# Side-chain changes in a nanobody directed at a VapC toxin

A helical surface that mixes leucines and aromatic rings with charged side chains poses a double problem: a binder must cover the nonpolar groups while compensating any polar group it takes away from water. Such is the site considered here, on a type II toxin-antitoxin system VapC family toxin from Methanomicrobium sp. The binder is a 114-residue nanobody. All structures and binding effects are model predictions, and experiments might show otherwise.

Target sequence: MIIFDTNFLIDLTSRNKKVHERALKKYIELSTSGEILSTTFVSILELYKGAYRLTNTKAAIDLIYWITDLFVVIDFSDKYYDAYGQLSAQLKKIGLPVGKFDELIIAMAIINEAKIVTNDEGFQKVHRLNTYRNLELMTY

Starting nanobody: QVQLVESGGGLVQAGGSLRLSCAASGSNSRINLFGWYRQAPGKQRELVAAIFLPFPALYADSVKGRFTLSRDNAKNTVYLQMNSLKPEDTAVYYCNVQKRQEYWGQGTQVTVSS

Numbering is sequential along each chain and follows no antibody scheme. Each candidate is made from, and compared with, the best design so far, called the template. All changes are in the binder.

## Candidate 1: P54D and F55L

In CDR2, Pro54 rests against target Leu63 and Trp66, and Phe55 against target Thr13, His20 and Leu63. The P54D/F55L variant is a keeper, predicted to bind better, and becomes the template.

Asp54 has no steady partner, while Leu55 retains Thr13 and His20. Binder Phe52, Leu53 and Pro56 gain contact with target His20, Trp66 and Lys17, respectively, although the framework leaves target Thr32. The benefit may come from a resettling of the loop, and neither change can be credited alone.

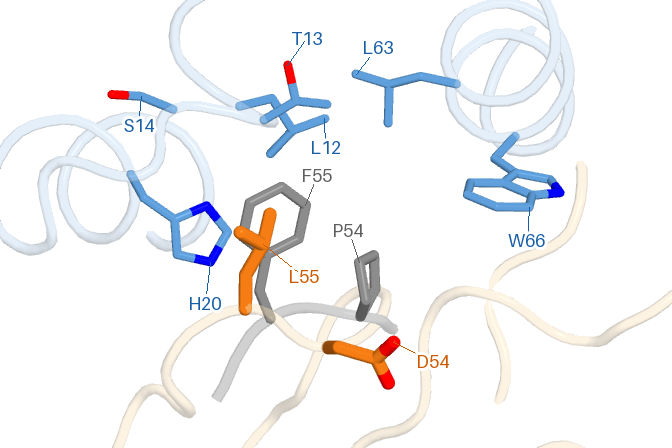
F55L and P54D near target Thr13, His20, Leu63 and Trp66, with old side chains gray, new ones orange and target residues blue. The close-ups each come from a single predicted structure, whose polar contacts are dashed; a bond that most other predictions lack is treated as absent in the text.

## Candidate 2: R100K and E102N

In CDR3, Arg100 shares a backbone hydrogen bond with target Asp69, and Glu102 only grazes target Ser31 and Thr32. After R100K and E102N, the binder is expected to bind more tightly, and both changes are carried forward.

Lys100 keeps that bond and adds hydrogen bonds to the backbone of target Thr68 and Phe71, while Asn102 bonds to the backbone of Ser31. Exposed carbonyls need donors, which lysine and asparagine seem well placed to supply here.

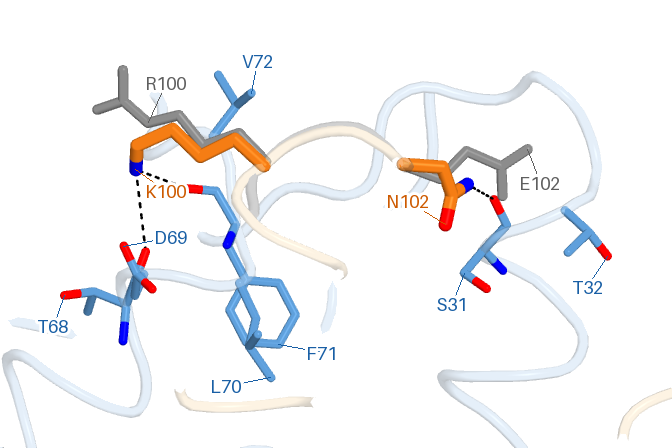
R100K and E102N beside target Ser31, Thr68, Asp69 and Phe71.

## Candidate 3: L53M and L58E

In CDR2, Leu53 touches target Trp66, and Leu58 lies across target Glu21, Leu24 and Lys25. If L53M and L58E are applied, predicted binding goes down sharply, so the template stands.

Met53 keeps Trp66 and also reaches target Leu63. Glu58 retains Leu24 but brings its negative charge close to Glu21, and binder Lys100 loses its bonds to target Thr68 and Phe71. Repulsion and reduced nonpolar cover probably outweigh the gains, which include a salt bridge from binder Asp54 to target Arg15.

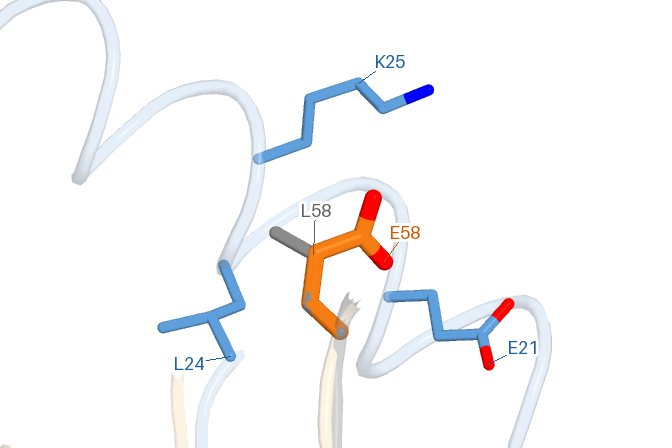
L58E with target Glu21, Leu24 and Lys25.

## Candidate 4: A57Y and L58F

Binder Ala57 scarcely reaches target Glu21, whereas Leu58 covers target Glu21, Leu24 and Lys25. The A57Y/L58F variant's affinity is estimated to be far lower than the template's.

Tyr57 remains peripheral, and Phe58 meets only Glu21. Farther away, the salt bridge between binder Lys99 and target Asp69 disappears. A rigid ring may fit this helix less well than branched leucine, which would mean that position 58 depends on shape as well as nonpolar character.

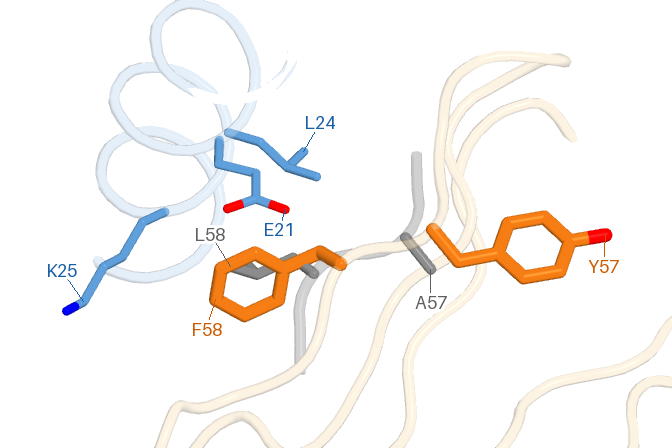
L58F and A57Y near target Glu21, Leu24 and Lys25.

## Candidate 5: P56S and K100W

Pro56 of CDR2 touches target Lys17 and makes a backbone hydrogen bond to target His20. Binder Lys100 bonds to the target backbone at Thr68, Asp69 and Phe71. The P56S/K100W variant is dropped, as it is predicted to bind worse.

Ser56 preserves the proline's contacts and adds a hydrogen bond to target Glu21. Trp100 leans on target Phe71 and Val72 but makes none of the lysine's bonds, which is the likelier source of the loss.

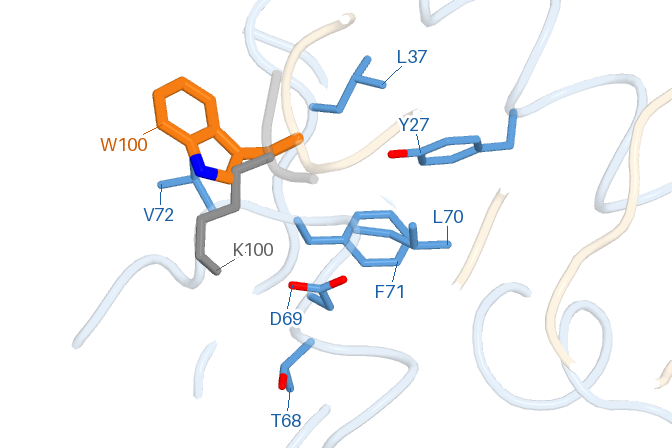
K100W beside target Thr68, Asp69, Phe71 and Val72.

## Candidate 6: F52L and L55E

In CDR2, Phe52 sits among target Leu12, His20, Leu24 and Leu70, while Leu55 meets target Thr13 and His20. After F52L and L55E, the binder is expected to bind more loosely, and neither is kept.

Leu52 trades Leu70 for target Ile67, and Glu55 touches only His20. Binder Arg30 also leaves target Trp66. Leucine may fill the nonpolar patch less completely than phenylalanine, and the new carboxylate forms no salt bridge to offset any loss of hydration.

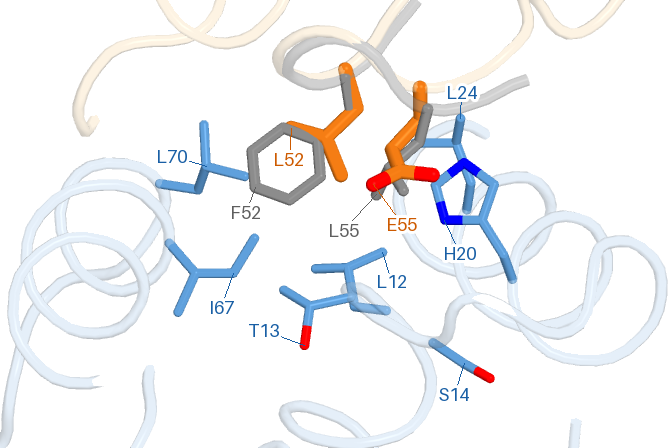
F52L and L55E among target Leu12, Thr13, His20, Leu24, Ile67 and Leu70.

## Candidate 7: R30L and L53D

Arg30 of CDR1 and Leu53 of CDR2 both lie against target Trp66. If R30L and L53D are applied, modelled binding falls steeply, and the template is unchanged.

Leu30 still meets the indole, but Asp53 hardly does. Binder Phe52 gains Trp66 while losing target Leu12 and Leu24. A short, charged side chain probably makes poor cover for the ring and may unsettle its neighbor. Binder Asp54 pairs with target Arg15 without rescuing the design.

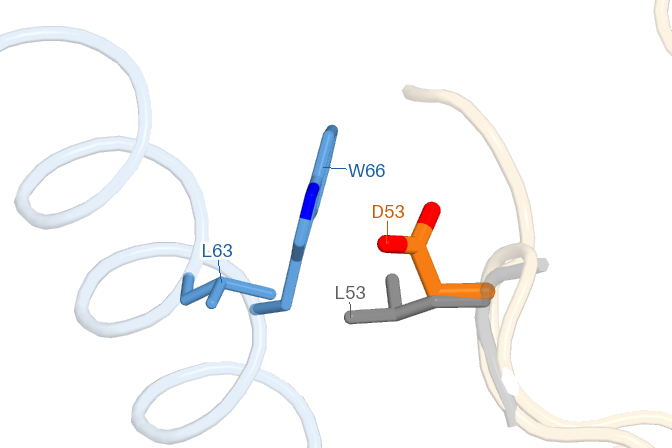
L53D with target Leu63 and Trp66.

## Candidate 8: N32L and K99R

Asn32 of CDR1 touches target Trp66 and hydrogen-bonds to target Asp69, which also forms a salt bridge with Lys99 of CDR3. The N32L/K99R variant is set aside, with weaker predicted binding.

Leu32 spreads over target Trp66, Asp69 and Leu70, but Arg99 only brushes Asp69. That carboxylate thus loses polar partners while acquiring a nonpolar neighbor, a plausible cost. Keeping the positive charge at position 99 does not preserve the salt bridge here.

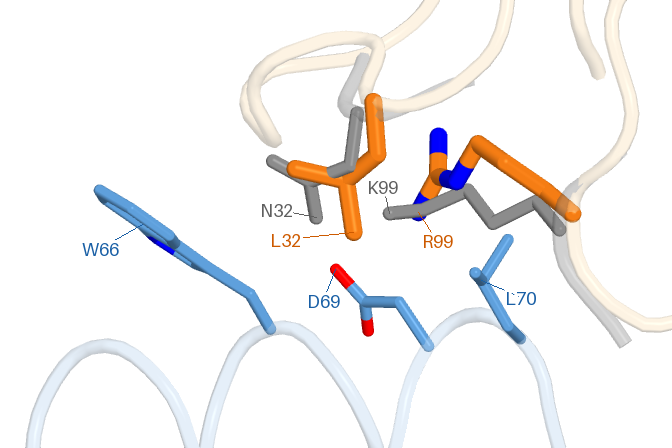
N32L and K99R around target Trp66, Asp69 and Leu70.

## Candidate 9: F52I and P56D

Binder Phe52 contacts target Leu12, His20, Leu24 and Leu70, and binder Pro56 engages target Lys17 and His20. The F52I/P56D variant's affinity is estimated to be much lower than the template's.

Ile52 keeps the leucines and adds target Ile67, but loses His20. Asp56 retains the backbone bond to His20 and, despite its complementary charge, leaves Lys17. Binder Arg30 and Asn32 both come off target Trp66, suggesting that the disturbance spreads from CDR2 to CDR1.

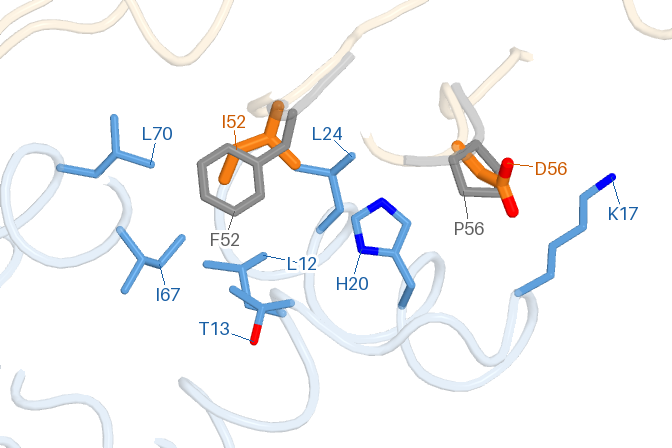
F52I and P56D near target Leu12, Lys17, His20, Leu24, Ile67 and Leu70.

## Candidate 10: R30Y and L55G

Binder Arg30 rests on target Trp66, and binder Leu55 on target Thr13 and His20. After R30Y and L55G, the binder is predicted to bind far more loosely, so both are discarded.

Tyr30 maintains contact with Trp66, whereas Gly55 holds nothing steadily, and the backbone bond from binder Pro56 to His20 is lost. Removing the side chain probably uncovers this part of the target and makes the loop more flexible.

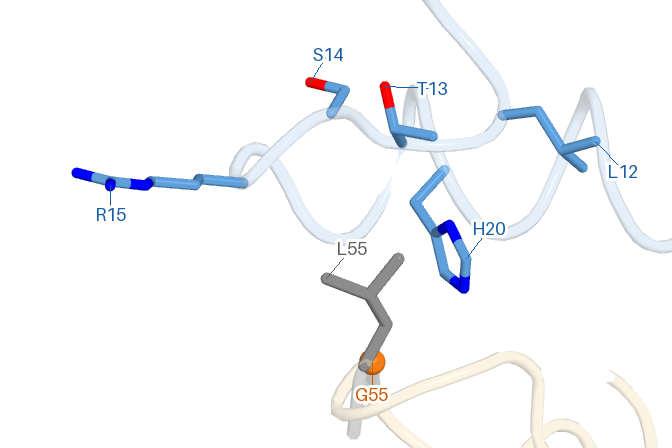
L55G beside target Thr13, Arg15 and His20.

## Candidate 11: F52P and K100R

Binder Phe52 spans target Leu12, His20, Leu24 and Leu70, while binder Lys100 bonds to the backbone of target Thr68, Asp69 and Phe71. If F52P and K100R are applied, computed binding goes down greatly, and the template stays.

Pro52 reaches only target Leu24 and Trp66, and Arg100 misses the bond to Phe71. Proline is probably too small to replace the aromatic ring, though the return to arginine may also contribute.

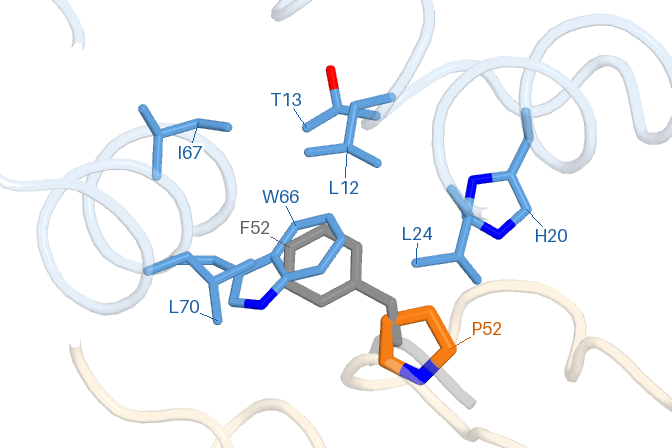
F52P among target Leu12, His20, Leu24, Trp66 and Leu70.

## Candidate 12: N32P and L55Y

Binder Asn32 touches target Trp66 and bonds to target Asp69, while binder Leu55 meets target Thr13 and His20. The N32P/L55Y variant's affinity is estimated to be higher than the template's, and it becomes the new template.

Pro32 fits against target Trp66, Asp69 and Leu70. Tyr55 keeps the leucine's partners, adds target Arg15 and hydrogen-bonds to the Thr13 backbone. Salt bridges form from binder Arg30 to Asp69 and from binder Asp54 to Arg15, and binder Lys100 gains a backbone bond to Leu70, although binder Pro56 largely disengages. Tyrosine plausibly combines cover with a polar anchor, while proline may steady CDR1, but their contributions cannot be separated.

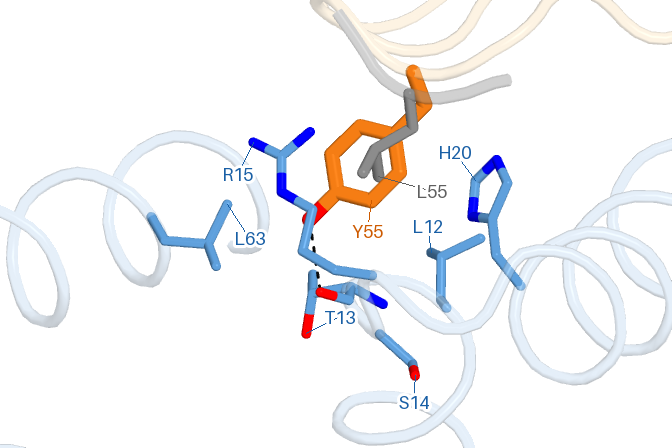
L55Y with target Thr13, Arg15 and His20.

## Candidate 13: P32V and L33M

In CDR1, Pro32 contacts target Trp66, Asp69 and Leu70, and Leu33 contacts target Leu24, Tyr27 and Leu70. The P32V/L33M variant is dropped, being predicted to bind worse.

Val32 and Met33 keep the same partners, so their own contacts do not explain the result. Elsewhere, binder Arg30 loses its salt bridge to Asp69, and binder Lys100 its backbone bond to Leu70, perhaps reflecting a small shift in the loops.

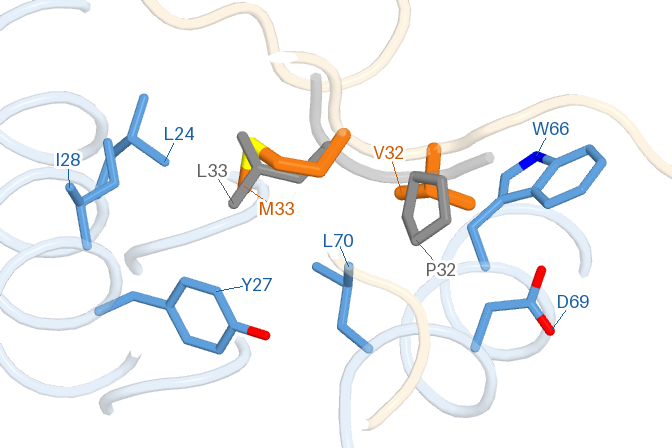
L33M and P32V near target Leu24, Tyr27, Trp66, Asp69 and Leu70.

## Candidate 14: L33R and Y55R

Binder Leu33 lies among target Leu24, Tyr27 and Leu70, and binder Tyr55 engages target Thr13, Arg15 and His20. After L33R and Y55R, the binder is expected to bind more loosely, and the template is retained.

Arg33 touches only Tyr27. Arg55 preserves the hydrogen bond to the Thr13 backbone but puts a positive charge beside Arg15. The salt bridge from binder Lys99 to target Asp69 also breaks. Lost contact with the target's leucines and charge repulsion are both plausible causes.

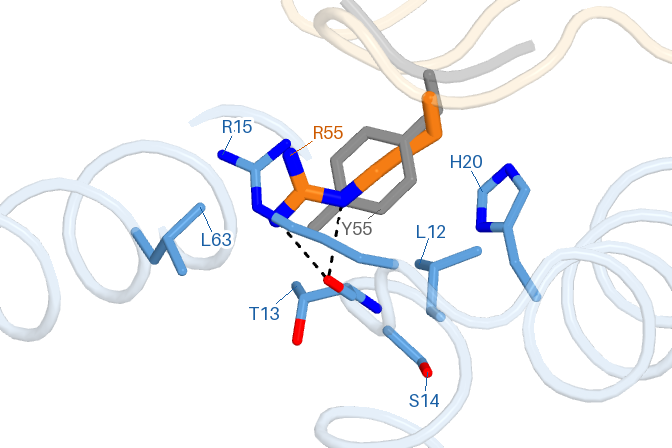
Y55R beside target Thr13, Arg15 and His20.

## Candidate 15: R30I and P56S

Binder Arg30 lies along target Trp66 and forms a salt bridge with target Asp69, while binder Pro56 only skims target Lys17 and His20. If R30I and P56S are applied, predicted binding goes down, so neither is adopted.

Ile30 keeps Trp66 alone, and binder Asp54 separates from target Arg15. New hydrogen bonds, from Ser56 to His20 and from binder Ser29 to Asp69, apparently do not make up for the lost salt bridges.

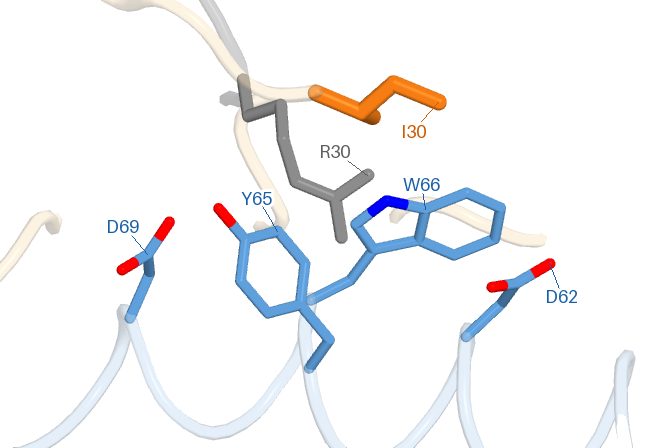
R30I with target Tyr65, Trp66 and Asp69.

## Candidate 16: R30W and Y55Q

Binder Arg30 engages target Trp66 and Asp69, and binder Tyr55 covers target Thr13, Arg15 and His20. The R30W/Y55Q variant's affinity is estimated to be far below the template's.

Trp30 touches Trp66 but cannot form the salt bridge, and binder Pro32 loses contact with Trp66. Gln55 hydrogen-bonds to the backbone of target Thr13 and Ser14, yet rests only against His20. Hydrogen bonding may be insufficient without the ring's surface, though either change could dominate.

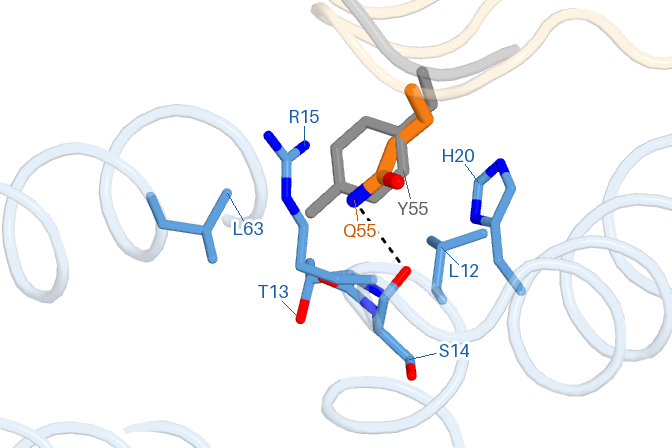
Y55Q near target Thr13, Ser14, Arg15 and His20.

## Candidate 17: P32E and Y55V

Binder Pro32 sits against target Trp66, Asp69 and Leu70, and binder Tyr55 against target Thr13, Arg15 and His20. The P32E/Y55V variant is dropped, with much weaker predicted binding.

Glu32 keeps Trp66 but places a carboxylate near Asp69, and Val55 reaches only His20. Binder Arg30 and Asp54 both lose their salt bridges. Repulsion at one position and short reach at the other probably combine.

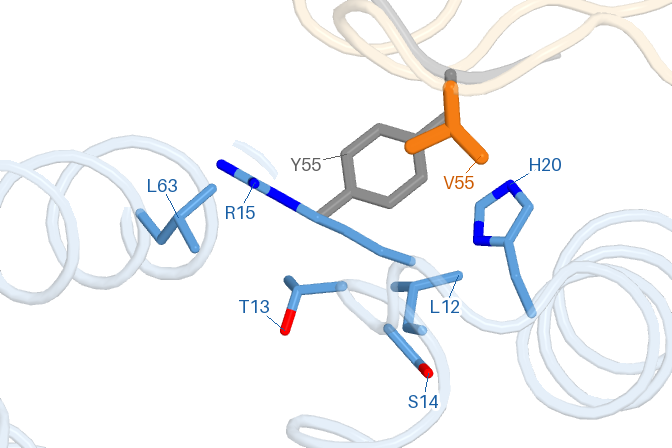
Y55V beside target Thr13, Arg15 and His20.

## The design carrying N32P, P54D, F55Y, R100K and E102N

Candidate 12 is the best design overall. It incorporates the changes of candidates 1 and 2, with position 55 passing through leucine to tyrosine. It is predicted to bind far better than the starting nanobody, and its interface is modelled with confidence.

Final sequence: QVQLVESGGGLVQAGGSLRLSCAASGSNSRIPLFGWYRQAPGKQRELVAAIFLDYPALYADSVKGRFTLSRDNAKNTVYLQMNSLKPEDTAVYYCNVQKKQNYWGQGTQVTVSS

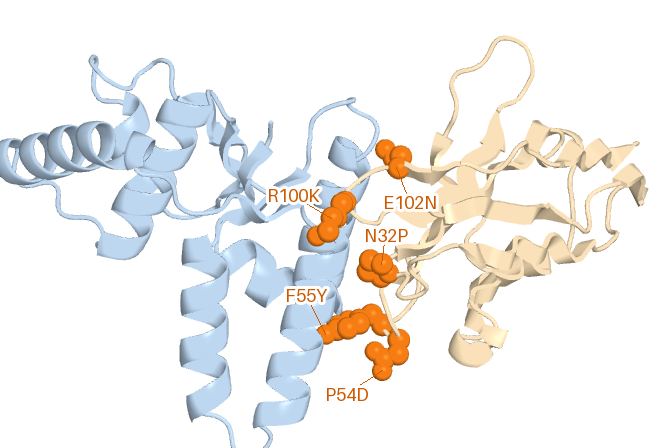
The final complex, with the target pale blue, the binder pale orange and the side chains that differ from the start shown as orange spheres.

## What the target asks of a binder

Because the changes come in pairs, preferences at single positions are inferences. The predictions favor a nonpolar center, with an aromatic ring at binder position 52 over target Leu12, His20, Leu24 and Leu70. Leucines at binder positions 33, 53 and 58 extend this cover to target Tyr27, Trp66 and Lys25, respectively.

Around that center, they favor well-placed polar groups. Binder Tyr55 offers a ring and a hydrogen bond at target Thr13, while binder Asp54 complements target Arg15. Binder Arg30 and Lys99 pair with target Asp69, with compact Pro32 of CDR1 alongside, and binder Lys100 and Asn102 bond to exposed target backbone.

The predictions disfavor like charges beside target Glu21, Asp69 or Arg15, charged replacements for the binder's interface leucines, and side chains smaller than the final rings at positions 52 and 55. They also give no support to adding bulk, or isolated contacts, at the expense of existing salt bridges and hydrogen bonds.